The target is a bacterial protein containing a DUF4440 domain. The site is a mostly helical surface where acidic side chains lie beside small hydrophobic patches, and the binder is a 119-residue nanobody.

Target sequence: MDSPEAVLADEVRRLIEVVEQKRYSAMLASDVAALEDLLDDNLVYTHSFGERDDKAGYLEKVANRFFVYHEIHHSSERIIVRERCAIVAGTMRAKATVGTAIREINNSCMAVWGKSGNQWRLLAYQPTPLAG

Starting nanobody: QVQLQESGGGLVQAGGSLRLSCAASGTILSDYPMGWYRQAPGKQREWVAGILRRGTTVYADFVKGRFTISRDNAKNTVFLQMNSLKPEDTAVYYCNRWVPKESGKELPWGKGTQVTVSS

Computed backbone of the complex, before any changes:
């Protein structure tokens, strides 16, 4: 018999899996409007090369097609749920054009989702490139 | 029929200000992200600023800190406040939906409004 807290945490984990999939799908489609709905106004987005963007900067790069993803494979290996926070530890492989260069991306990653009102929005993203 | 009408352009001295307006008929502008674009003679049309459905604004680097995009949903109008104008801002300015170009959701382009900045 699961506690009420365990049942609620499982519900949040399922929601986070849904918004994670929506985020990667929106990235693949260069869908700026969908990303605006999924990103927190105080977003801290770290790229594989270490440069950081706020929400406006990230959306600007998507809108100007500085990043264009050709395929994305992701997993959510662990989701830690707290009252207004969810932390996703996972992996992400992708093929992308960044500027003029084709890049192969293979990262472990941490994504932090925050609850604002009734919406979960991405607060922070931190990848770590995997060797080889 | 959907129509966009840009206005507010003119001749201004460098360092001056202008406020452009984009009014629409036949569509609701707040249903889509909106953008301002410009085209100088002999150049391709380039994006200047965007406003998203939740109000997030984004700017091209060459106008950051000088231009402000805004929207008045009651008037179905999008604005571009242009401050600290430079001669290189001289162009015809256009508005449109800010959507992926292969989406098929761009509106017919208006005639634009001429901005001329003298040194």
């Amino acid at each position: 018999m699961d506690s009420p807290e365990a049942v609620l945490a499982d519900e949040v984990r399922r929601l986070i899996e849904v918004v994670e999939q929506k985020r990667y799908s929106a990235m693949l489609a260069s869908d700026v409007a969908a990303l605006e709905d999924l990103l927190d106004d105080n977003l801290v987005y770290t790229h594989s090369f270490g440069e950081r963007d706020d929400k406006a900067g990230y959306l600007e790069k998507v809108a100007n097609r500085f990043f264009v993803y050709h395929e994305i494979h992701h997993s959510s290996e662990r989701i830690i749920v707290r009252e207004r926070c969810a932390i996703v530890a996972g992996t992400m492989r992708a093929k992308a054009t960044v500027g003029t260069a084709i890049r192969e991306i293979n990262n472990s990653c941490m994504a932090v989702w925050g609850k604002s009102g009734n919406q979960w929005r991405l607060l922070a993203y931190q990848p770590t490139p995997l060797a080889g | 029929q959907v129509q966009l009408q840009e206005s507010g352009g003119g001749l201004v001295q460098a360092g001056g200000s202008l406020r452009l307006s984009c009014a629409a008929s036949g569509t609701i502008l707040s249903d889509y992200p909106m953008g301002w674009y410009r085209q100088a003679p002999g150049k391709q049309r380039e994006w200047v600023a965007g406003i998203l459905r939740r109000g997030t604004t984004v700017y091209a680097d060459f106008v950051k800190g000088r231009f402000t995009i805004s929207r008045d949903n009651a008037k179905n109008t999008v604005f571009l406040q242009m401050n600290s104008l430079k001669p290189e801002d001289t162009a015809v300015y256009y508005c449109n939906r800010w959507v992926p170009k292969e989406s098929g959701k761009e509106l017919p382009w208006g005639k634009g409004t001429q901005v001329t900045v003298s040194s």

The complexes here are computed models, and every effect on binding is estimated from them rather than measured. Numbering runs sequentially along each chain, not by an antibody scheme.

In the starting model, the nanobody's CDR2 gathers around target E36 and reaches toward target L59 and E60, while CDR3 touches target V32 and A63. Each design changes the parent, meaning the best design so far.

## Design 1: R53→Y

Binder R53, in CDR2, forms a salt bridge with target D37 and hydrogen-bonds to target E36 through its backbone. With tyrosine here, the nanobody is predicted to bind more weakly than the parent. No reliable pose emerges, but losing the positive charge opposite D37 is a likely cause.

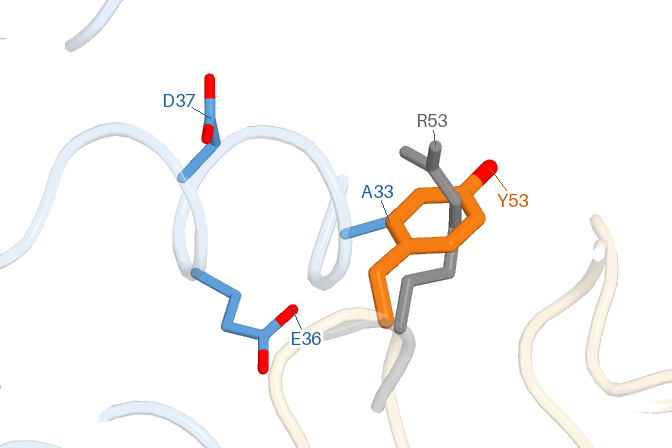
R53→Y with target A33, E36 and D37, showing the old side chain in gray, the new one in orange and target residues in blue. Here and below, any dashes link polar atoms that lie close in one sampled model; the text follows the consensus of the predictions, so the two can differ.

## Design 2: R53→H

Histidine now replaces the arginine that pairs with target D37. Predicted binding is again weaker, and the binder's placement is uncertain. Histidine is shorter and mostly uncharged at neutral pH, so both replacements suggest that this acidic spot prefers a long, positive side chain.

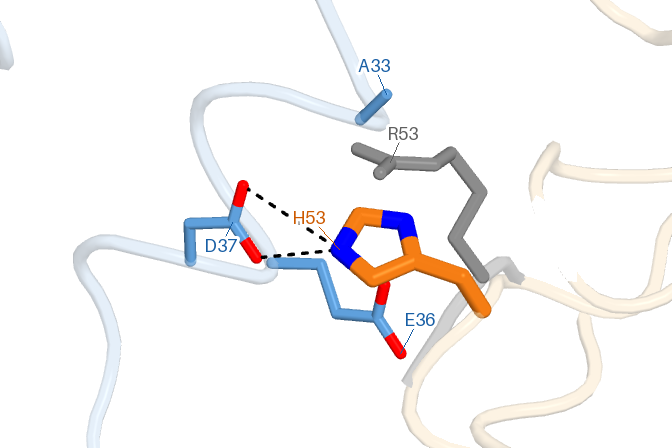
R53→H beside target A33, E36 and D37.

## Design 3: T56→L

Binder T56, also in CDR2, rests against target E36 and hydrogen-bonds to it through both backbone and hydroxyl. The leucine variant is predicted to bind more weakly. Its model is too uncertain to read contacts from, though leucine has no hydroxyl and probably makes a poorer neighbor for the carboxylate.

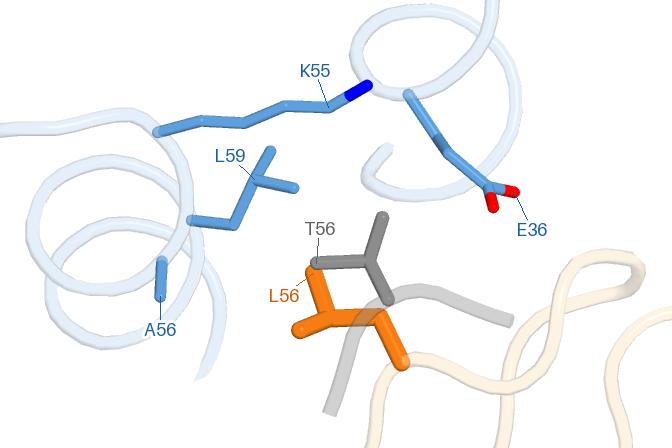
T56→L with target E36, K55, A56 and L59.

## Design 4: T57→I

Binder T57 sits in CDR2 without any consistent target contact. Changing it to isoleucine gives a design predicted to bind more tightly, and this becomes the parent.

I57 makes no steady contact either, but binder framework residue D61 now touches and hydrogen-bonds to target N64. Isoleucine keeps threonine's β-branching and may subtly reposition this stretch of the binder, although the contacts do not establish how.

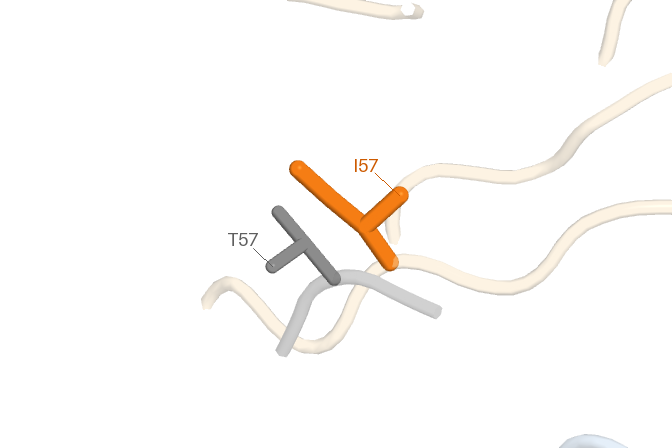
T57→I, with no target residue near enough to be drawn.

## Design 5: V58→I

Binder V58, in CDR2, lies against target L59 and E60, and isoleucine adds one carbon. This design is predicted to bind more weakly than the new parent. I58 touches the same residues, but the backbone hydrogen bond from binder Y59 to target E60 disappears. The extra bulk may nudge the neighboring backbone out of position.

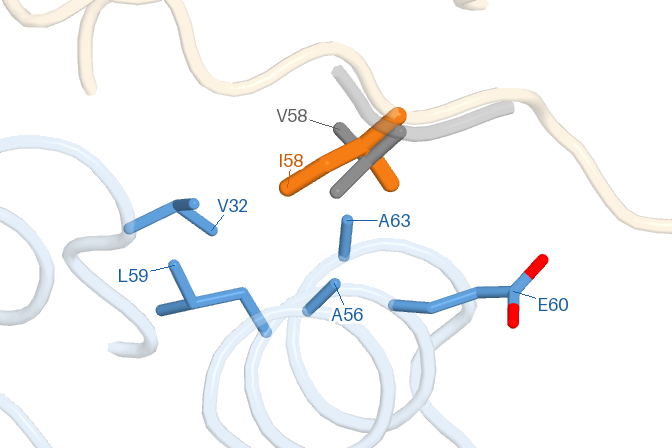
V58→I among target V32, A56, L59, E60 and A63.

## Design 6: L52→I

Binder L52, in CDR2, nestles against target V32 and E36. Swapping in its isomer isoleucine makes predicted binding far weaker, with no dependable pose. Size and hydrophobicity hardly change, so shape is the likely issue: a branch next to the backbone may fit this space poorly.

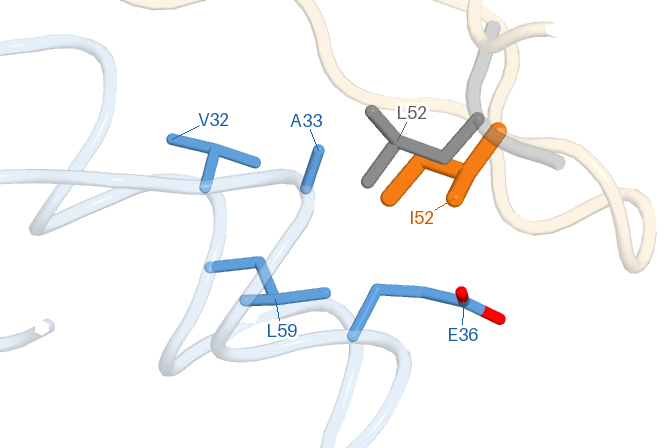
L52→I with target V32, A33, E36 and L59.

## Design 7: R54→Q

In the parent, CDR2 residue R54 forms a salt bridge with target D41 and hydrogen-bonds to the backbone of target E36 and L39, while its own backbone bonds to E36. It also leans on target E36 and R121, close to the positive charges of target K55 and R121.

The glutamine variant is predicted to bind much more weakly and cannot be placed with confidence. Glutamine removes any repulsion, but the loss of arginine's reach and favorable contacts apparently costs more.

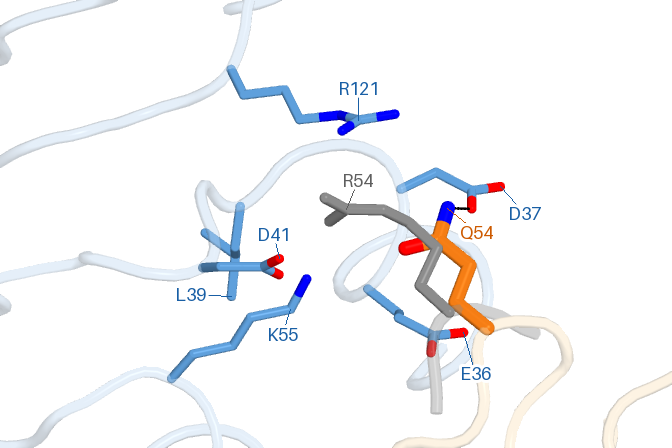
R54→Q with target E36, D37, L39, D41, K55 and R121.

## Design 8: T56→M

Binder T56 hydrogen-bonds to target E36 and, in this parent, also touches target A56 and L59. With methionine, the design is predicted to bind more weakly.

M56 still touches A56 and L59 but lets go of E36. Binder R53 and R54 also lose their backbone bonds to E36, although R54 gains a salt bridge to it, and binder D61 ends up near the like charge of target E60. Together with T56→L, this suggests that threonine's hydroxyl helps organize the loop around E36.

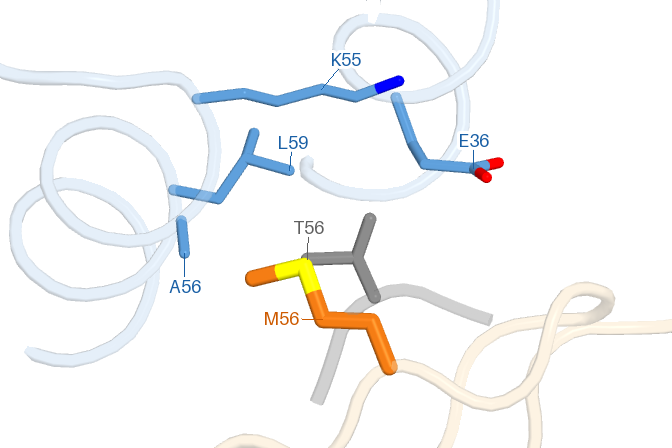
T56→M beside target E36, K55, A56 and L59.

## Design 9: L52→V

Valine shortens the binder side chain that contacts target V32 and E36. The prediction is for much weaker binding, without a trustworthy pose. Valine is β-branched like isoleucine and also smaller, consistent with a need for leucine's particular shape.

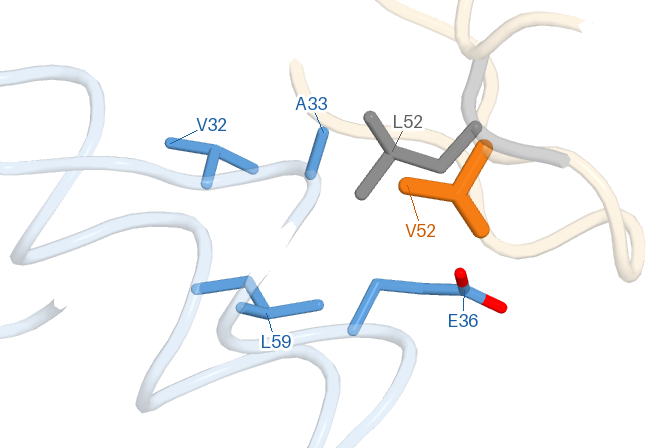
L52→V next to target V32, A33, E36 and L59.

## Design 10: L52→K

Lysine puts a positive charge where binder L52 meets target V32 and the acidic E36. This variant is predicted to bind far more weakly, and no convincing complex results. Any attraction to E36 probably fails to repay lost hydrophobic packing and the cost of partly burying a charge.

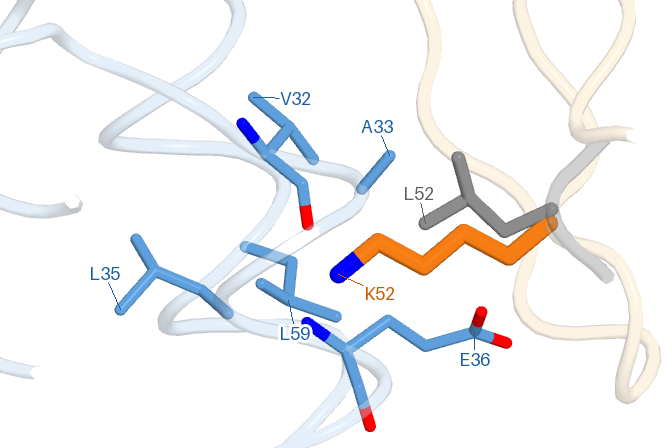
L52→K laid onto the parent's pose, with target V32, A33, L35, E36 and L59.

## Design 11: R54→W

Tryptophan replaces the binder arginine that pairs with target D41 and bonds to the target backbone. Predicted binding weakens sharply, and the new contacts cannot be read reliably. As glutamine also fares poorly, neither a neutral polar group nor aromatic bulk seems to substitute for arginine's long, charged side chain.

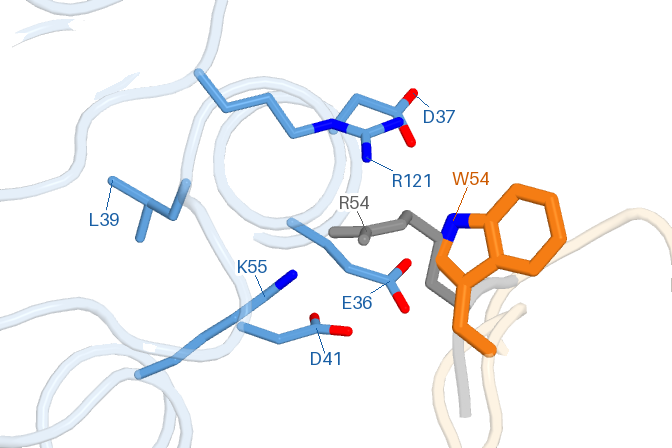
R54→W among target E36, D37, L39, D41, K55 and R121.

## Design 12: I57→P

Binder I57, inherited from design 4, has no steady contact with the target. Proline here is predicted to make the nanobody bind far more weakly, leaving its pose unresolved. Proline restricts the backbone and lacks an amide hydrogen, so it may distort the segment that positions binder T56 and V58.

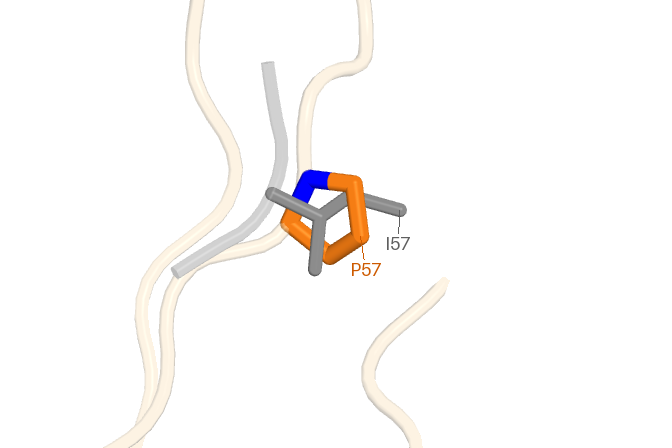
I57→P, with no target residue close enough to appear.

## Design 13: W98→V

Binder W98, in CDR3, lies against target V32 and A63. With the much smaller valine, the design is predicted to bind far more tightly. It becomes the parent, carrying T57→I + W98→V.

V98 keeps both contacts, and binder P33, W47 and L52 gain packing against target V32, N64 and L59, respectively. Removing the bulky ring probably lets the surfaces settle closer. The gain comes even though binder R54 loses its salt bridge to target D41 and its bonds to the target backbone, so those contacts are not needed in every pose.

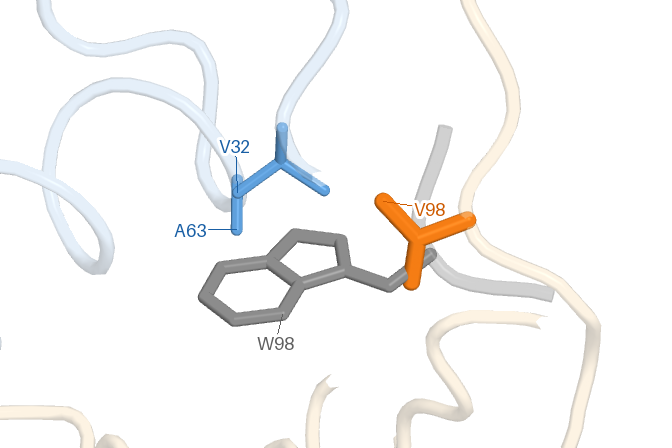
W98→V with target V32 and A63, the old binder laid onto the new pose.

## Design 14: P100→I

In the new parent, CDR3 residue P100 touches target A29 and D31. The isoleucine variant is predicted to bind much more weakly.

I100 contacts target A63 instead, and the packing just gained by binder P33, W47 and L52 is lost, although binder R54 recovers its salt bridge with target D41. Proline's rigidity may hold CDR3 in a shape that permits the closer fit.

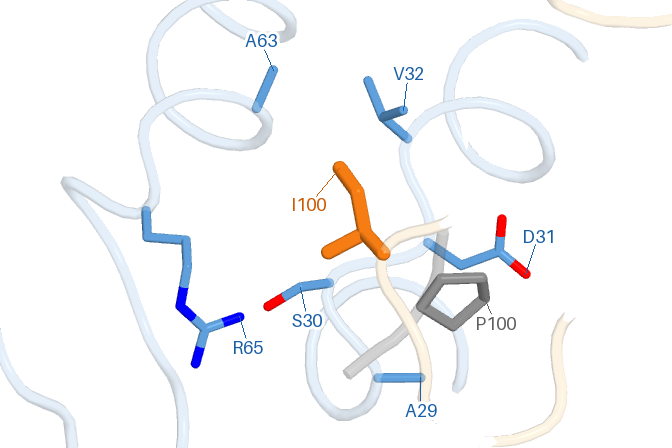
P100→I with target A29, S30, D31, V32, A63 and R65.

## Design 15: P33→S

Binder P33, in CDR1, sits against target V32 and A33. With serine, the nanobody is predicted to bind more tightly than the parent, and the change is kept.

S33 only grazes target A33 and E36, and the pose shifts. Binder R54 regains its salt bridge with target D41 and its bond to the backbone of target L39, while moving near target K55 and off target D37. Binder W47 and L52 lose their contacts with target N64 and L59. Serine may give CDR2 room to seat better, but with gains and losses mixed, the cause is uncertain.

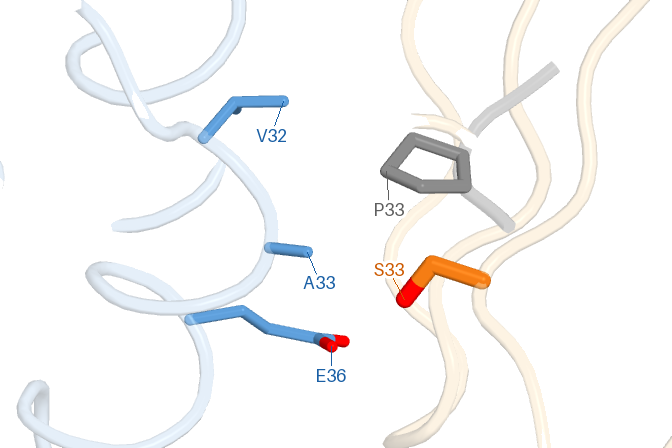
P33→S beside target V32, A33 and E36.

## What the predictions favor

The best design overall is design 15, with P33→S + T57→I + W98→V. It is predicted to bind far more tightly than the starting nanobody, and its interface is modelled with confidence.

Final sequence: QVQLQESGGGLVQAGGSLRLSCAASGTILSDYSMGWYRQAPGKQREWVAGILRRGTIVYADFVKGRFTISRDNAKNTVFLQMNSLKPEDTAVYYCNRVVPKESGKELPWGKGTQVTVSS

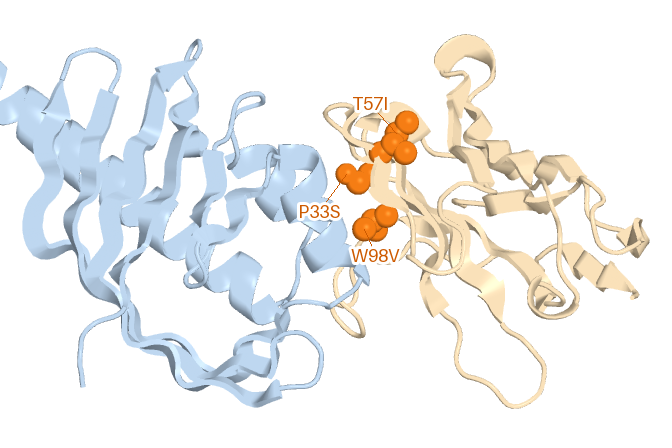
The whole final complex, with the target in pale blue, the binder in pale orange and side chains that differ from the start as orange spheres.

CDR2 carries the modelled interface, with the backbone of binder residues 53 to 56 hydrogen-bonding to target E36. The predictions favor arginines at 53 and 54, facing target D37 and D41, and threonine at 56 to offer E36 a hydroxyl. They favor leucine at 52 against target V32, and compact valine at 58 against target L59, E60 and A63. Binder W47, Y59, D61 and K64 extend the interface along target E60, A63 and N64, including a salt bridge from binder K64 to target E60.

Around that core, the models prefer serine at binder position 33, isoleucine at 57, valine over tryptophan at 98, and proline at 100 beside target D31. They disfavor neutral replacements for either arginine, larger hydrophobic residues at 56 or 58, β-branching or lysine at 52, and proline at 57. For this target, the predictions favor keeping the CDR2 contact residues and adjusting the surrounding positions that appear to control how they sit.